Interviewer: How does a small helical binder cover exposed hydrophobic side chains while also satisfying the backbone groups and charges around them? That is the problem at this site on the molybdopterin synthase sulfur carrier subunit from Burkholderiales.

The target sequence is: MSGATIKVLYFARVAELVGKRTEDWPLAETVTGAQLLAALAARYPQLEPAERLKLAVNQTHVKVGASVRPGDEVAVFEPVTGG

The starting minibinder is: DPSIKEIKEIAEAAFLKKIAKLEPGSPKSNRLSKVGIRIMVKLIKDPRYDDEVEAMIKEFVSLL

Designer: The binder meets the site with two helices and the loop between them. All structures and binding effects here are computed predictions, not measurements. Each mutant is made from the best design so far, the incumbent, and compared with it.

Interviewer: Is the binder change I37T expected to enhance or reduce affinity?

Designer: It is expected to reduce it greatly. I37, on helix 2, rests against target F11, Q59 and A75. Threonine is smaller and more polar, so it probably fills that patch poorly, though the mutant has no reliable pose to inspect.

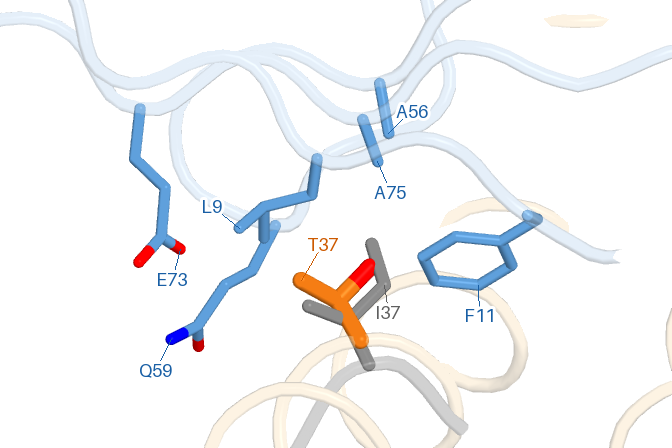
I37T is shown with the old side chain gray, the new one orange, and target residues including F11, Q59 and A75 blue. Only one of the repeated predictions is pictured each time, with dashes for its possible hydrogen bonds; only those that persist from model to model count as bonds in the text.

Interviewer: Help me understand how L16P affects recognition of the target.

Designer: Predicted recognition suffers badly. L16, on helix 1, touches target F77 and V80 and forms a backbone-to-backbone hydrogen bond with V80. The mutant cannot be placed with confidence, but proline plausibly distorts the helix that positions this bond.

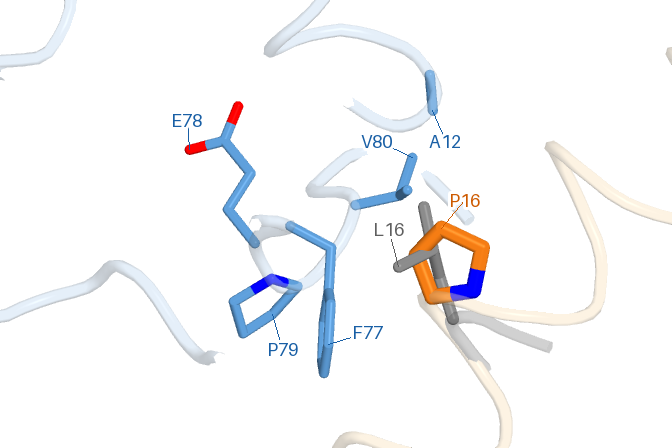
L16P is shown near target F77, P79 and V80.

Interviewer: Would you keep P24S or drop it?

Designer: Drop it, since predicted binding suffers. P24 sits in the binder's loop against target H61, V62 and K63. The mutant's pose is uncertain; my inference is that serine gives up both the ring's packing surface and its restraint on the loop.

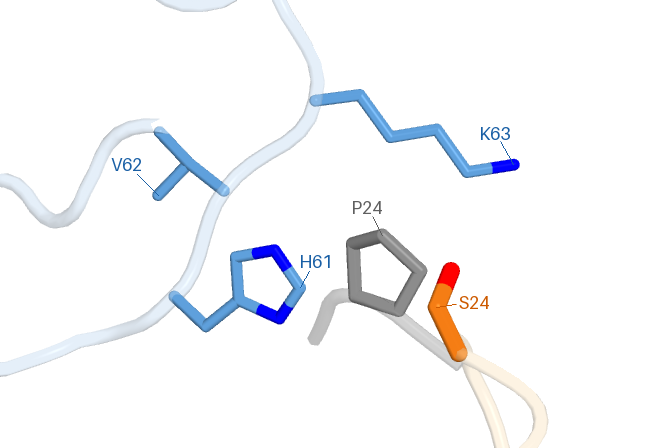
P24S appears beside target H61, V62 and K63.

Interviewer: How does I37Q fare against the incumbent?

Designer: It fares worse in the predictions. No dependable pose shows what becomes of isoleucine's contacts with target F11, Q59 and A75. A flexible side chain ending in an amide is probably a poor substitute for compact hydrocarbon there.

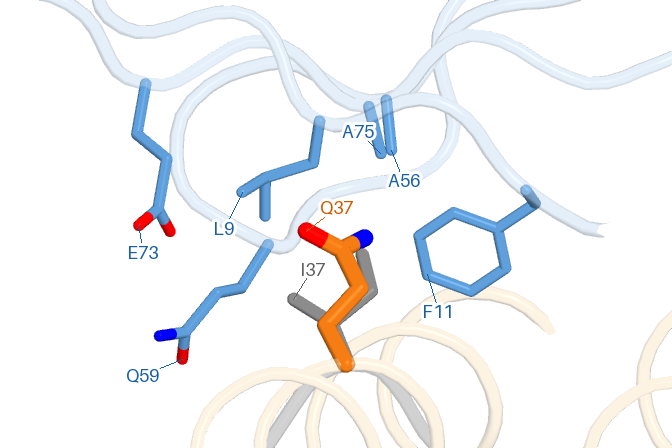
I37Q is drawn with target F11, Q59 and A75.

Interviewer: Would I37R be a gain or a loss for binding?

Designer: A large predicted loss, with no trustworthy pose. Although target E73 is nearby, arginine would presumably have to fit a long, charged side chain where isoleucine meets target F11 and A75, shedding water at considerable cost.

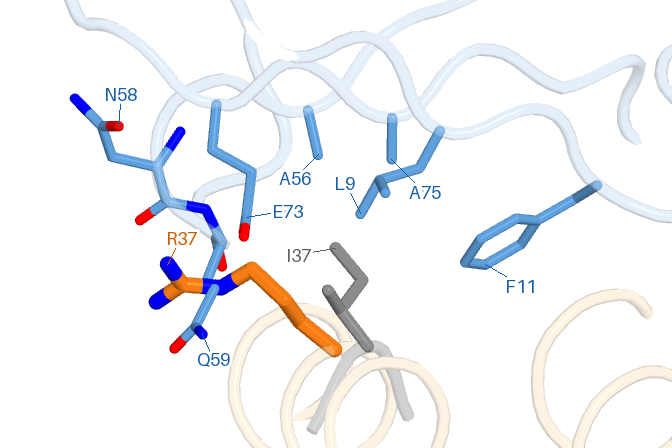
I37R is laid onto the earlier design's pose, near target F11, E73 and A75.

Interviewer: Tell me whether K34R raises, lowers or preserves binding.

Designer: It preserves predicted binding. K34, on helix 2, leans on target Q59, and their backbones share a hydrogen bond. Arginine loses the packing but retains the bond, suggesting that the side-chain contact matters little. The incumbent keeps lysine.

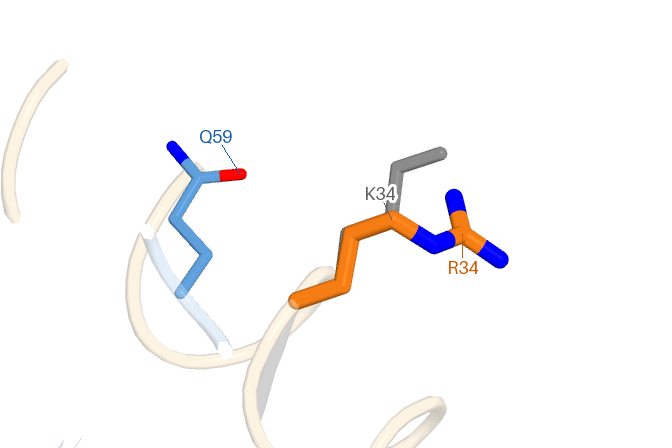
K34R is shown beside target Q59.

Interviewer: Should we expect E12N to enhance or reduce affinity?

Designer: Expect a reduction. Binder E12, on helix 1, lies against target A12 and hydrogen-bonds to its backbone. Asparagine stays in contact but loses the bond, probably because it is too short to reach.

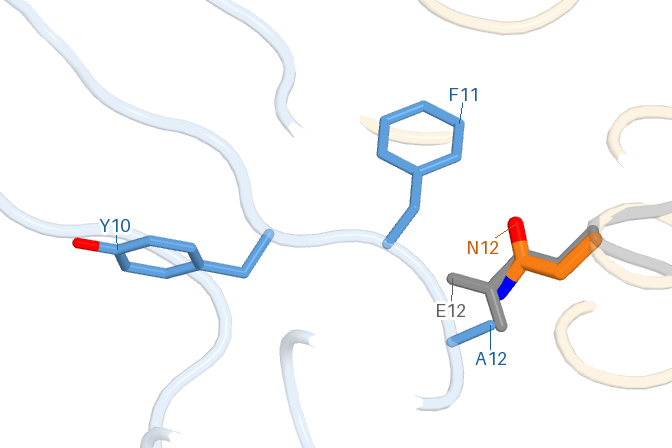
E12N appears with target Y10, F11 and A12.

Interviewer: I wonder what E12R does to recognition.

Designer: Modelled recognition suffers severely, and the pose is unresolved. Glutamate can accept a hydrogen bond from the backbone of target A12, whereas arginine's side chain is a bulky, positive donor. With E12N, this suggests a need for an acceptor with enough reach.

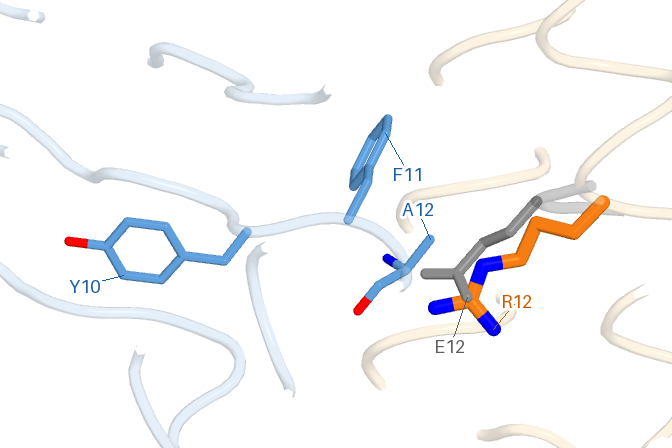
E12R is drawn near target Y10, F11 and A12.

Interviewer: Is V41K one to keep or drop?

Designer: Keep it: predicted binding improves, and it becomes the incumbent. V41, on helix 2, only grazes target L9 and E73. Lysine packs against both and forms a salt bridge with E73. Its long hydrocarbon stem and charged tip seem to suit this mixed surface, even though binder E23 loses its salt bridge to target K63.

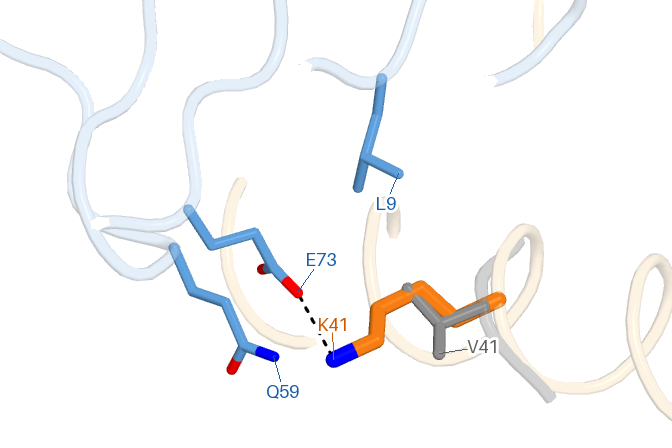
V41K is shown with target L9, Q59 and E73.

Interviewer: Briefly, how does K8M compare with that incumbent?

Designer: It is predicted to fare better and is carried forward. K8, on helix 1, has no stable contact, and in the starting design its positive charge lies near target R21. Methionine just brushes R21, so relief of repulsion may contribute. Binder E12 also gains contact with target F11, and the bridge from binder E23 to target K63 returns.

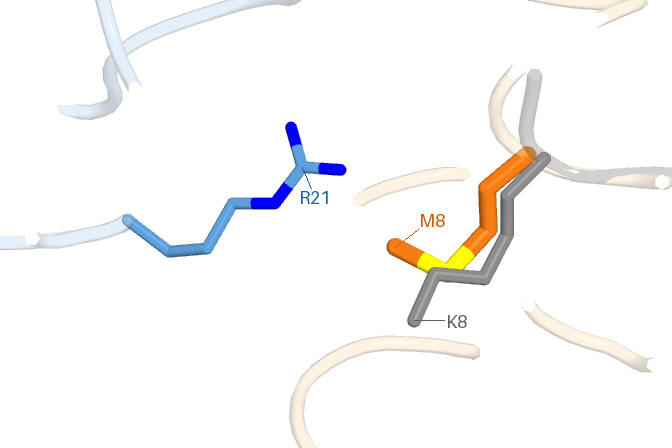
K8M appears beside target R21.

Interviewer: Is I37W a gain or a loss?

Designer: A heavy computed loss, without a credible pose. Tryptophan is probably too bulky for the space isoleucine occupies among target F11, Q59 and A75. Alongside threonine, glutamine and arginine, it suggests that shape matters here as well as hydrophobicity.

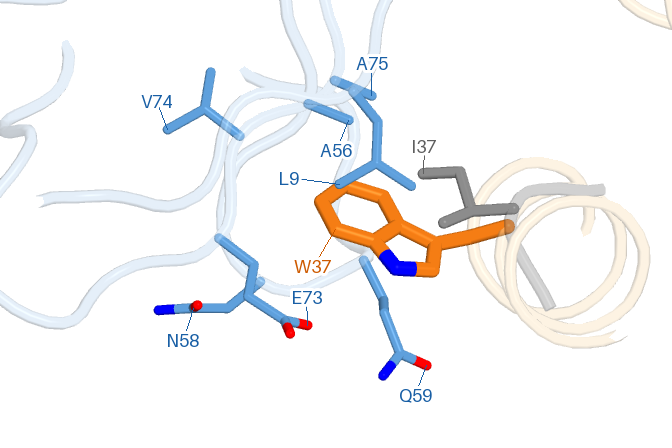
I37W is drawn among target L9, A56, Q59 and A75.

Interviewer: Does L16N raise, lower or preserve binding?

Designer: It preserves it in the predictions, and leucine stays. Asparagine gives up the packing against target F77, P79 and V80 but holds the backbone hydrogen bond to V80. That bond may therefore count for more than leucine's hydrophobic contacts.

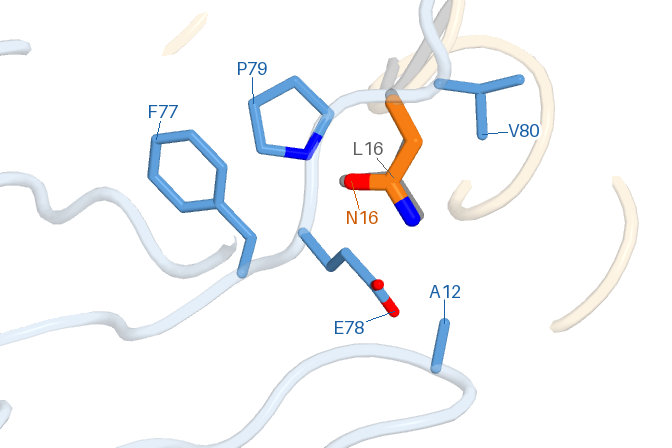
L16N is shown near target F77, P79 and V80.

Interviewer: Do you expect G36F to be affinity-enhancing or affinity-reducing?

Designer: It is expected to be enhancing, and joins V41K+K8M in the incumbent. G36, on helix 2, makes no lasting contact, while phenylalanine reaches target F11. Covering that aromatic ring is a likely benefit, and replacing glycine may also steady the helix. Meanwhile, binder F15 loses contact with target F11, and binder M8 settles against target R21.

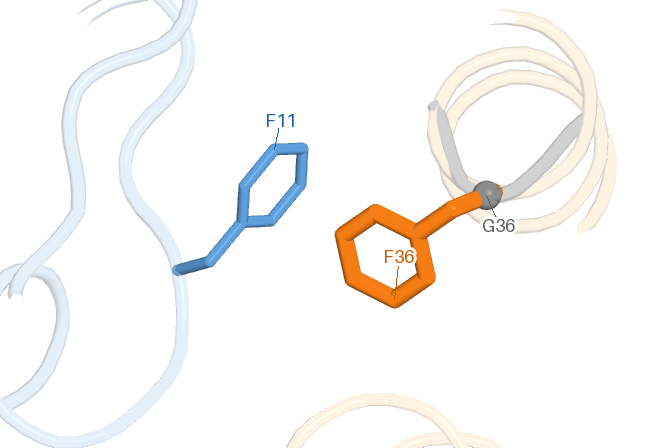
G36F appears beside target F11.

Interviewer: Could you explain the effect of A20G on recognition?

Designer: Predicted recognition looks essentially the same. A20, on helix 1, skims target P79, V80 and T81, and glycine still skims the first two. Binder L16 loses its packing against target V80, apparently at little cost. Alanine stays.

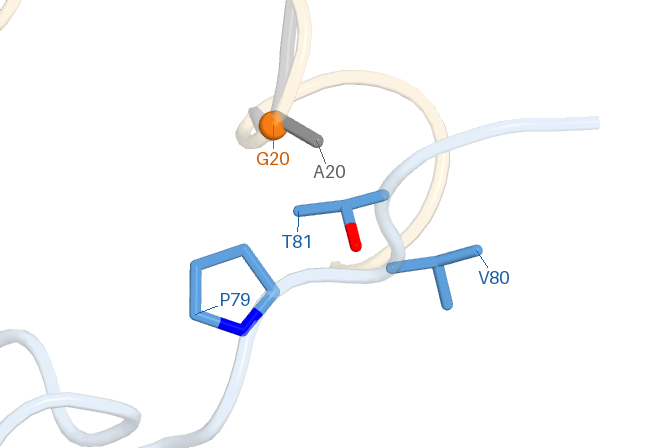
A20G is drawn with target P79, V80 and T81.

Interviewer: Would you keep or drop K28E?

Designer: Either way, computed binding doesn't shift, so the incumbent stands. Neither residue at this helix 2 position engages the target steadily, which probably explains why reversing the charge matters so little.

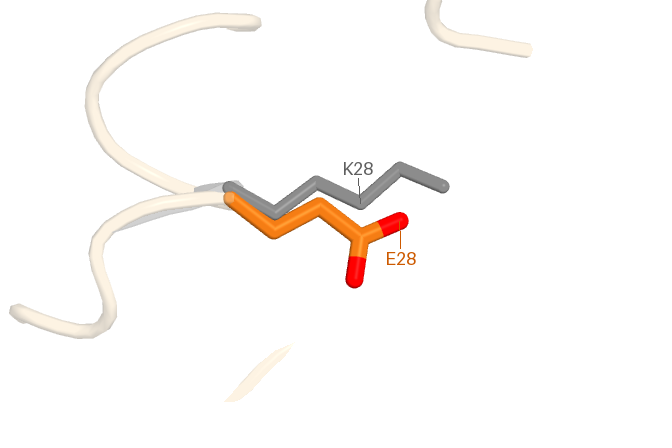
K28E is shown with no target residue close enough to draw.

Interviewer: How does A11L fare beside the incumbent?

Designer: About equally, by prediction, and it is not carried forward. Neither alanine nor leucine has a persistent target contact from this spot on helix 1. Binder A20 gains packing against target P79, without evident benefit.

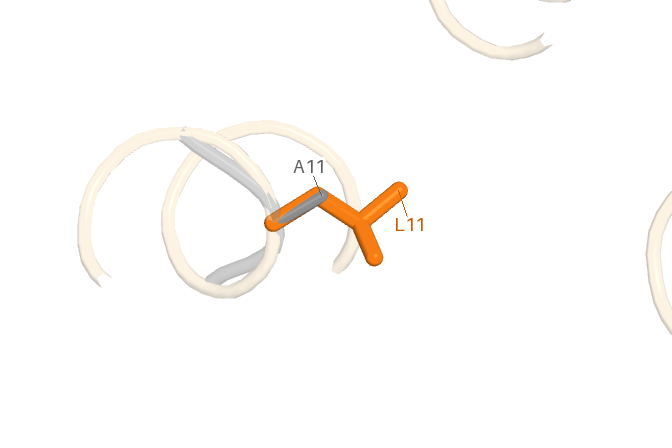
A11L appears with no target residue in drawing range.

Interviewer: Would P27K bring a gain or a loss?

Designer: Neither is predicted, so proline stays. Position 27 begins helix 2 and makes no regular contact with either side chain. Unlike binder P24, this proline has no target packing to lose, which may explain the difference.

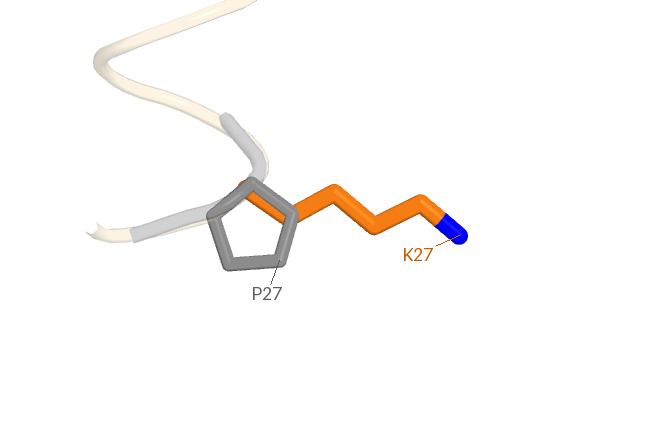
P27K is drawn with no target residue nearby.

Interviewer: Indicate whether L16F raises, lowers or preserves binding.

Designer: It lowers predicted binding sharply. Phenylalanine still touches target F77 but trades target P79 and V80 for F11 and A12, and the backbone bond to V80 disappears. Binder I19 also loses target P79, and binder I37 loses target F11. Since asparagine is tolerated, I infer that the ring's bulk unseats the helix.

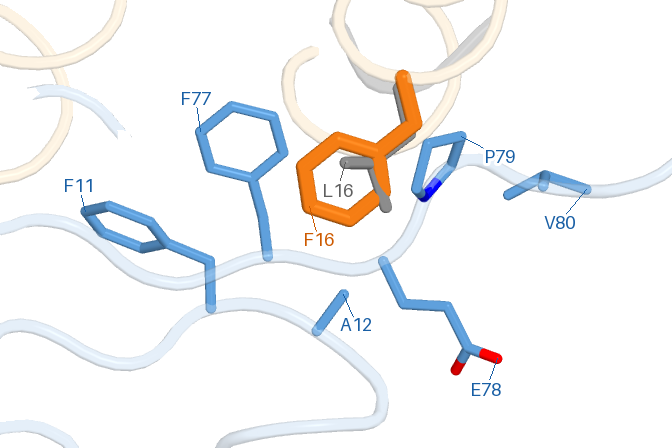
L16F is shown among target F11, A12, F77 and V80.

Interviewer: Is I19H expected to enhance or reduce affinity?

Designer: It is expected to reduce it greatly. I19, on helix 1, nestles against target H61, F77 and P79. Histidine keeps the first two and adds a hydrogen bond to H61, but loses P79. Binder L16 also loses target P79 and V80, backbone bond included. The new polar contact apparently cannot repay that disruption.

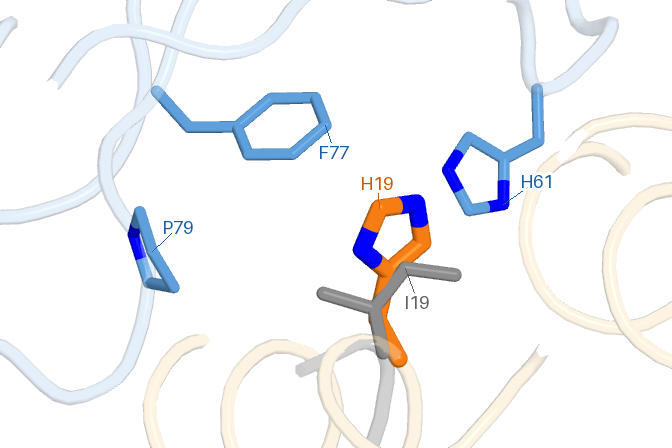
I19H appears with target H61, F77 and P79.

Interviewer: Which design is best overall?

Designer: The one carrying K8M+G36F+V41K. It is predicted to bind far better than the start, and its interface is modelled with confidence.

Its sequence is: DPSIKEIMEIAEAAFLKKIAKLEPGSPKSNRLSKVFIRIMKKLIKDPRYDDEVEAMIKEFVSLL

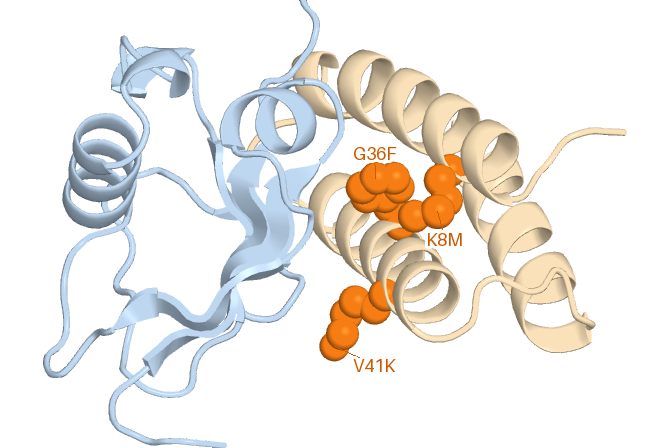
The whole final complex shows the target pale blue and the binder pale orange, with the side chains of K8M+G36F+V41K as orange spheres.

Interviewer: What does this target want from a binder?

Designer: The predictions favor a closely fitted hydrophobic centre. On the binder, that means isoleucine at 37 against target F11 and A75, isoleucine at 19 against target F77 and P79, and phenylalanine at 36 over target F11. At the edge, they favor lysine at 41 to pair with target E73, and uncharged methionine at 8 beside target R21.

They also favor keeping the hydrogen bonds to the target's backbone. Binder E12 reaches target A12, and in the final design also forms a salt bridge with target R21. Binder position 16 accepts leucine or asparagine, both of which preserve the bond to target V80. In the binder's loop, proline at 24 is preferred to serine against target H61, V62 and K63.

The binder changes they disfavor are polar or oversized residues at 37, proline or phenylalanine at 16, histidine at 19, and asparagine or arginine at 12. Those tried at 11, 20, 27, 28 and 34 make little predicted difference. The predicted gains come from underused positions beside the interface, given side chains that suit the neighbouring target chemistry.